Biochemist: The target is a curlin associated repeat-containing protein from Rhizobium: MSTRTLLFSAAFALVSTAAFAGGNVSVTSQSGNGNVSAIGQVGHGNFAGIGQVGKGNYGQSIQTGRDNISATAQFGKNNQSYTTQAGRDNLSATVQFSHGNYSETTQSGKNNTSVTVQH

The starting design is a 78-residue minibinder: SKEELAKELNILINILQTIGERFKVEVQEAEPPEPGDTEADLKRKIDQATEDIVQAVAAVQEKRRRRREAGLDDDDNN

Co-folded model of the target and the binder:
């Protein structure tokens, strides 16, 4: 087993756990051409991450409230993802592969959990 | 390309670690990309990391369910 993953992932995890009271954390990573990400955060302690590899992917996360976590990964071409969380302690993870996938996740309330994987 | 697959795998590993840290659930330790990996190796690791994310989210859901049934889910903390 490799310990290098722990060091690399720990840096990402430290950013994620460093969400401040009154503060929000957003992380984007884009590789390739024509990828677009949009993150809107209102409130405290929200985390939104969007990672894109490929061409023409569009990812959007809108969070209102407290301690919501949204993570989106788009791998391929022309994948679209829209995540909206309103409330607190909601978790959404979306992973899109291949091309032309569309995902829309809306969570309202507390402690809702969603995972979407599209091939 | 192998370069793209390695980036995809790293993104998935970061998501998995974030879920584990923020929700205090045990997650599987995903295999990172390594210099000797073939495309098939990377695709296998990606598939496994994707399944690990699904399992981590399920663990969060189960943890929330147990707290609610035990009366620990806390409208009282508002």

How does it sit?

Structural biologist: Two helices lie across the target's strands. The first covers target F47, V53, I69 and F75 and meets a helical stretch around target F12 and S16. The second runs over target L91, V115 and V117. All structures and binding effects here are computed, not measured. The best design so far serves as the baseline.

Biochemist: Binder R22 touches target S16 and I69 and hydrogen-bonds to the target G45 backbone; loop residue E31 has no steady contact. Would R22L+E31Q be preferred over the baseline?

Structural biologist: No, the baseline is predicted to bind far better. The mutant cannot be placed reliably. Leucine lacks arginine's reach and hydrogen bonding, a plausible cause.

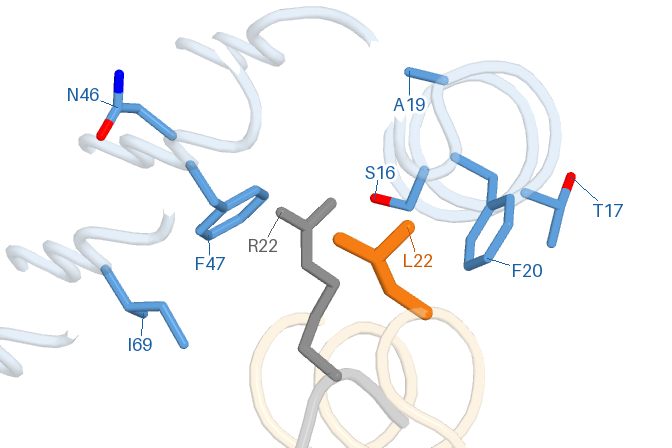
R22L near target S16, F47 and I69, with the old side chain gray, the new orange and target residues blue. Each close-up shows one of several predicted models, with close polar atoms joined by dashes; the description keeps to bonds found in a majority of the models.

Biochemist: Binder E8 rests against target V53 and F75. Does E8D+R22L weaken or strengthen the association?

Structural biologist: It greatly weakens the predicted association, again leaving the pose uncertain. The shared R22L is the likely culprit, though the shorter aspartate may contribute.

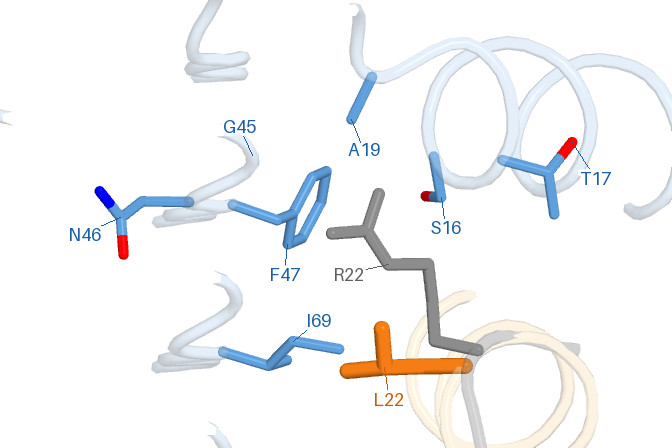
R22L overlaid on the earlier pose, near target S16, G45 and I69.

Biochemist: Binder N14 touches target F12. Assess whether E8Q+N14G damages binding.

Structural biologist: It doesn't; predicted binding improves, and this becomes the baseline. Q8 keeps target V53 and F75, G14 only grazes target S9 and F12, and binder Q61 and R64 gain hydrogen bonds. Removing a charge beside hydrophobic residues may help, as may making room for the target helix.

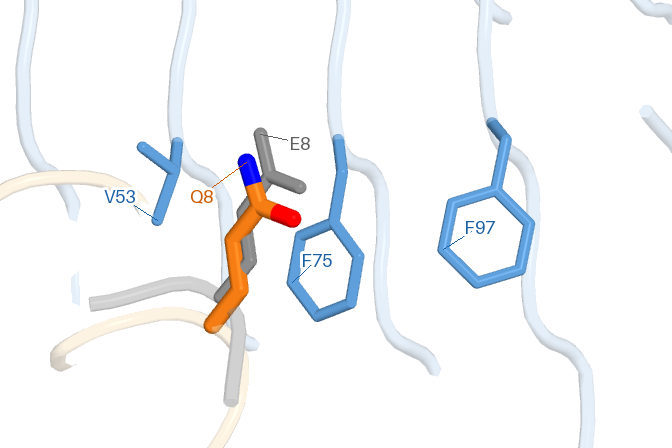
E8Q beside target V53, F75 and F97.

Biochemist: Binder K7 hydrogen-bonds to target S31, while E3 and D74 lack steady partners. Would E3F+K7E+D74G be preferred?

Structural biologist: No, neither design is predicted to bind better, so the baseline stays. E7 keeps the bond to target S31, whose hydroxyl can donate or accept. F3 merely brushes that serine, and G74 stays free.

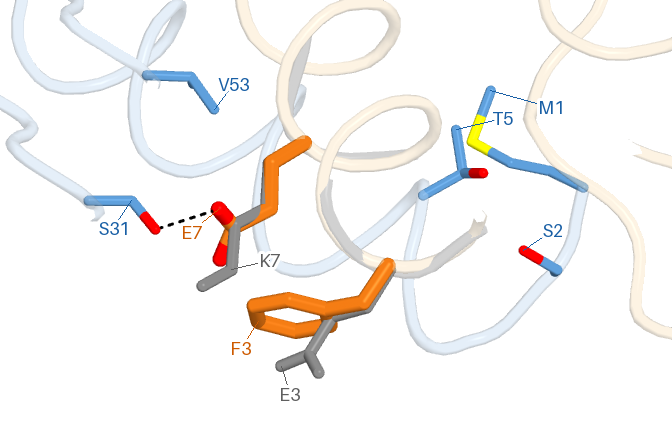
K7E and E3F near target T5, S31 and V53.

Biochemist: Binder I15 sits on target A71. Does I15M+D74S weaken or strengthen the association?

Structural biologist: Neither, by prediction, and it isn't kept. M15 also reaches target A73, while S74 has no steady partner. These small alanines apparently accommodate either hydrophobic side chain.

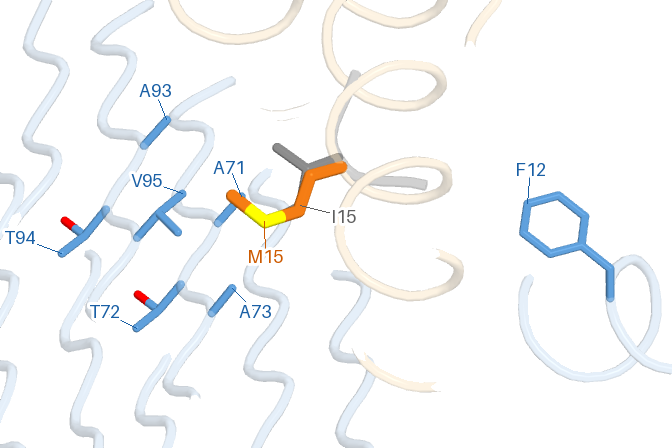
I15M beside target A71 and A73.

Biochemist: Binder I11 nestles against target F8, G51 and F75. Does I11W+D74E damage binding?

Structural biologist: It does; predicted binding suffers. W11 spreads across the strands, reaching target V27, S29 and A73 and bonding to the target T72 backbone, but binder N10 loses target T5. E74 remains free, so I suspect the bulky ring disturbs how the helix sits.

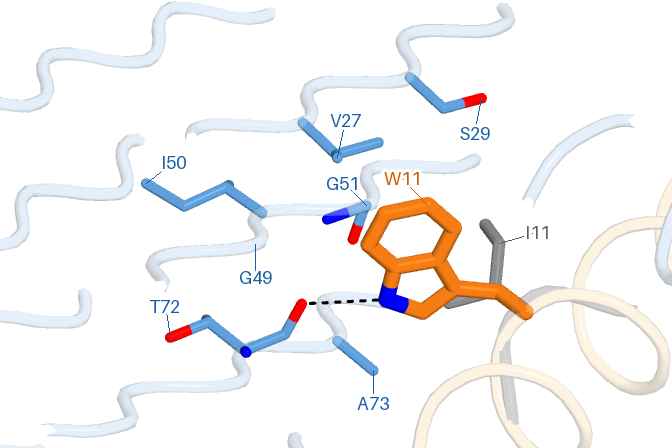
I11W among target V27, S29, G51 and T72.

Biochemist: Binder E21 touches target T17, and F23 covers target I69 and L91. Would E21Q+F23M be preferred?

Structural biologist: Yes, it is predicted to bind better and becomes the baseline. Q21 only skims the target helix, and M23 keeps target I69. Binder T18, R22 and R64 gain contacts, though V54 loses target V115. The binder may settle differently, but neither replacement can be credited alone.

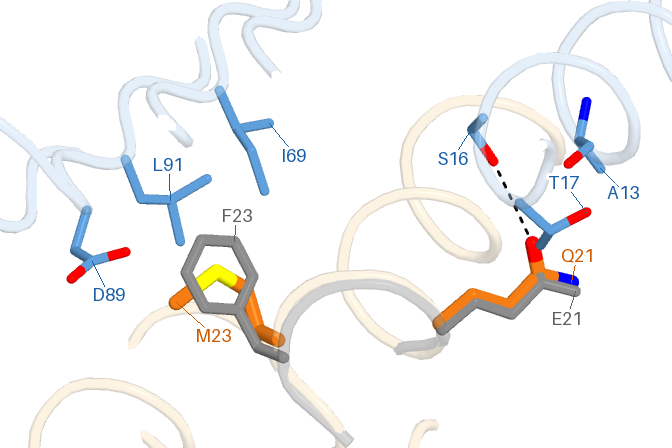
E21Q and F23M near target T17, I69 and L91.

Biochemist: Binder L12 lies against target F75 and V95; T18 touches target F47 and hydrogen-bonds to target S16. Does L12D+T18N weaken or strengthen the association?

Structural biologist: It weakens it sharply in the prediction, with no dependable pose. Burying aspartate in a hydrophobic patch is probably costly, although T18N may also matter.

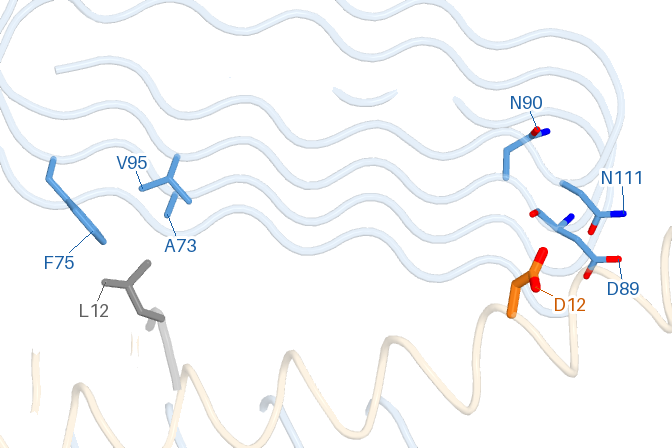
L12D overlaid on the earlier pose, near target F75 and V95.

Biochemist: Binder N10 touches target T5 and S9, and Q61 hydrogen-bonds to target T113. Assess whether N10S+Q61S damages binding.

Structural biologist: It doesn't; predicted binding is stable, and the baseline stands. S10 bonds to the target T5 backbone, while S61 hardly reaches target T113. Binder V54 and V60 gain packing as R64 loses hydrogen bonds, so the changes may cancel.

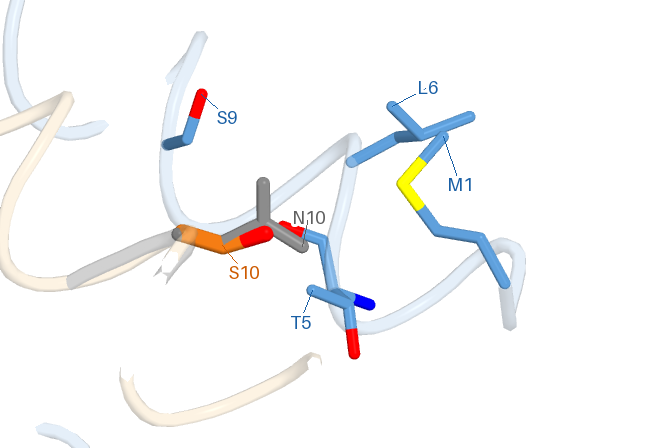
N10S beside target T5 and S9.

Biochemist: Binder I13 grazes target S9, and I11 still meets target F8, G51 and F75. Would I11T+I13S be preferred?

Structural biologist: No, the baseline is expected to bind better. T11 loses target G51, and S13 has no steady contact. Threonine may be too small and polar to fill the space over that glycine.

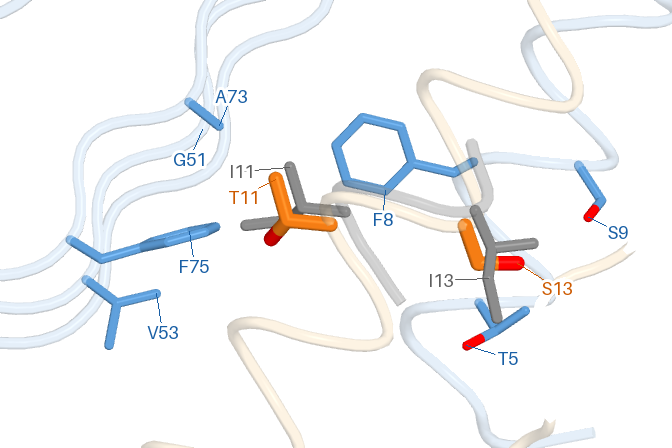
I11T and I13S near target S9, G51 and F75.

Biochemist: Binder E4 touches target V53, M23 touches target I69, and R64 hydrogen-bonds to target D89, N111, N112 and T113. Does E4R+M23S+R64H weaken or strengthen the association?

Structural biologist: It strengthens the modelled association, and all three are carried forward. R4 keeps target V53, S23 makes only glancing contact, and H64 rests on target N111 without those bonds. Binder V54 and V60 gain packing, which may help, but the contacts don't readily explain the gain.

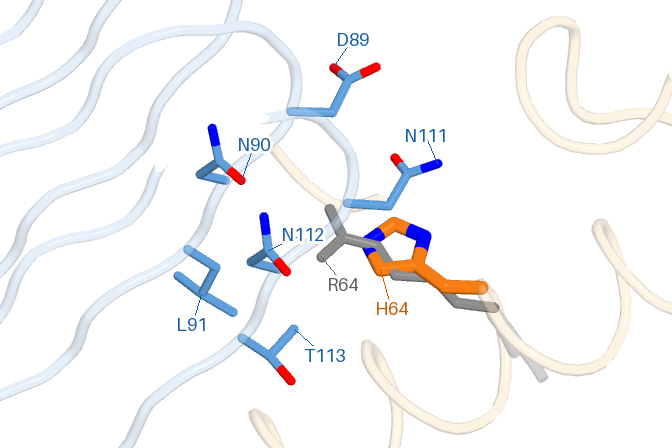
R64H near target D89, N111 and T113.

Biochemist: Binder Q21 skims the target helix, Q61 touches target T113, and D75 forms a salt bridge with target K110. Does Q21S+Q61D+D75I damage binding?

Structural biologist: It doesn't; computed binding holds steady, and the baseline is unchanged. The bridge disappears and D61 scarcely meets target T113, while S21 contacts target T17 and binder T18 bonds to target S16. The bridge seems dispensable or compensated.

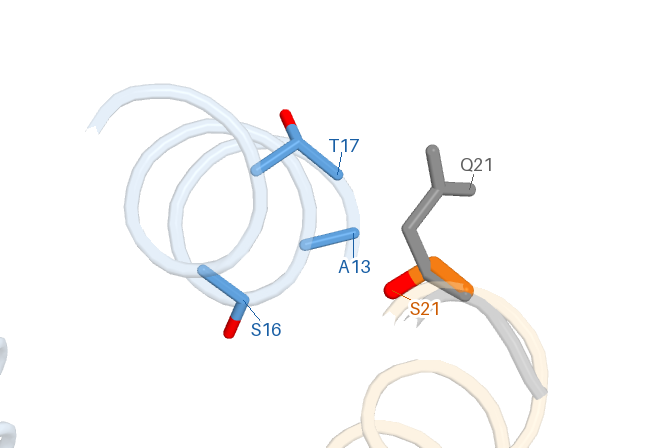
Q21S beside target A13, S16 and T17.

Biochemist: Binder R22 now bonds to the backbone of target S16 and G45, and D73 brushes target N111. Would R22Y+D73N be preferred?

Structural biologist: No, predicted binding is better for the baseline. Y22 retains the packing and the bond to target S16, but loses target G45. Binder N73 and Q61 also lose contact. Arginine's branched tip probably bridges the two backbone sites as tyrosine cannot.

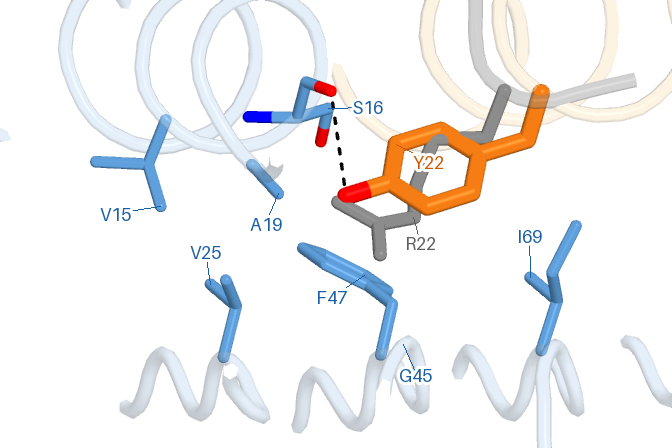
R22Y among target S16, G45, F47 and I69.

Biochemist: Binder Q8 touches target V53 and F75, and I11 touches target G51 and F75. Does Q8M+I11L weaken or strengthen the association?

Structural biologist: It is predicted to weaken it greatly. M8 trades target V53 for F97, while L11 keeps the same partners. Side-chain shape may matter, but these contacts hardly explain so large a loss.

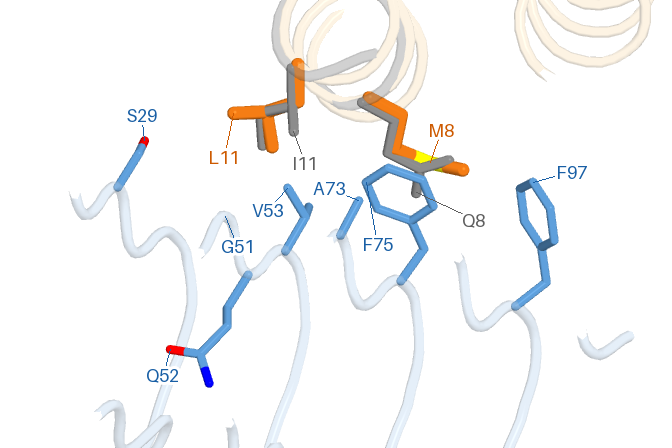
I11L and Q8M near target G51, V53, F75 and F97.

Biochemist: Binder Q17 lightly touches target S9 and A13. Assess whether Q8Y+Q17E damages binding.

Structural biologist: It does; modelled binding suffers. Y8 keeps glutamine's partners, but binder R4 loses target V53 and E17 has no steady contact. The ring may crowd R4, though the new charge could also contribute.

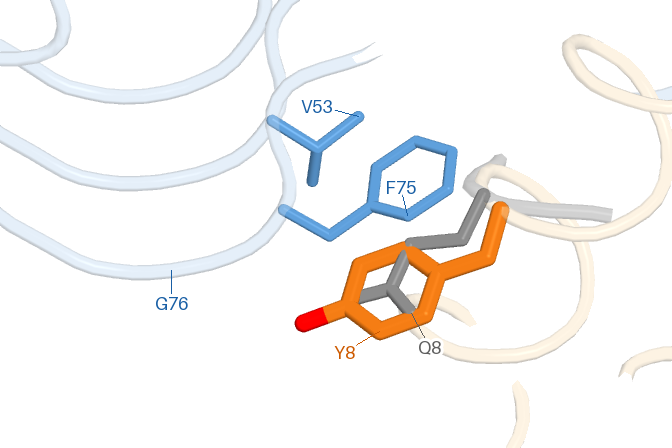
Q8Y beside target V53 and F75.

Biochemist: Binder G14 grazes target F12, and I19 rests on target L91. Would Q8H+G14H+I19M be preferred?

Structural biologist: No, the baseline is predicted to bind far better. No trustworthy pose emerges, so crowding by the histidines is only a guess.

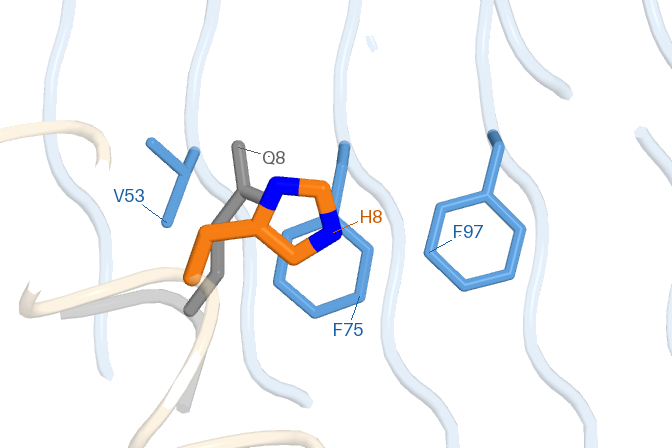
Q8H near target V53, F75 and F97.

Biochemist: Binder R4 touches target V53, K7 bonds to target S31, and L12 meets target F75 and V95. Does R4Y+K7P+L12M weaken or strengthen the association?

Structural biologist: It weakens the computed association. Y4 and M12 keep those partners, but P7 loses the hydrogen bond and only brushes target V53. Proline may also distort the first helix.

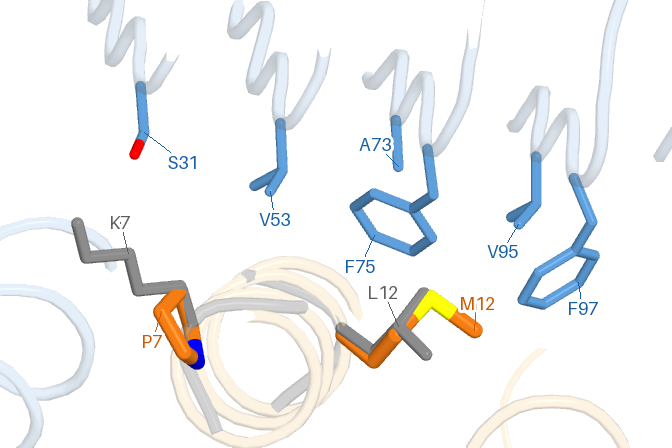
L12M and K7P near target S31, F75 and V95.

Biochemist: Which design comes out best overall?

Structural biologist: The one carrying E4R+E8Q+N14G+E21Q+F23S+R64H, predicted to bind far better than the start: SKERLAKQLNILIGILQTIGQRSKVEVQEAEPPEPGDTEADLKRKIDQATEDIVQAVAAVQEKHRRRREAGLDDDDNN

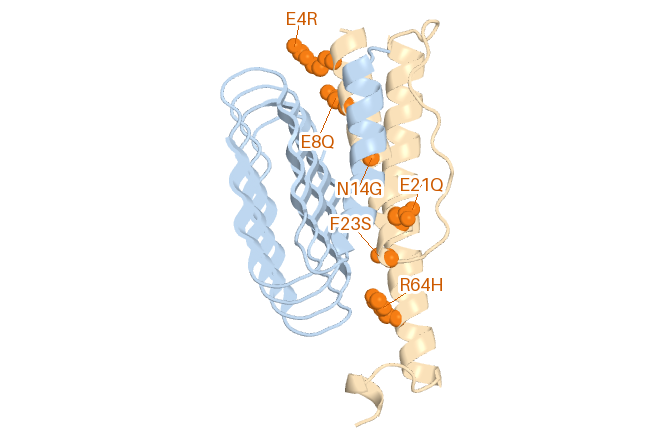
The final complex, with the target pale blue, the binder pale orange and side chains that differ from the start as orange spheres.

Biochemist: What does this target want from a binder?

Structural biologist: The predictions favor a closely fitted hydrophobic face. Binder I11, L12, I15 and I19 cover target G51, F75, V95, A71 and L91, and methionine also fits at binder position 15. Binder I46, T50, V54, V57 and V60 extend that face, though no replacement tests them.

Around it, they favor binder arginine at 22 to reach the target backbone, neutral glutamine at 8 and a hydrogen-bonding residue at 7. Small residues at 14 and 23 accompany gains, as do R4, Q21 and H64, while the loop at 74 and 75 seems tolerant.

They disfavor aspartate at 12, proline at 7, replacing I11 or R22, and methionine or rings at 8. Every mutant combines replacements, so these individual preferences remain inferences.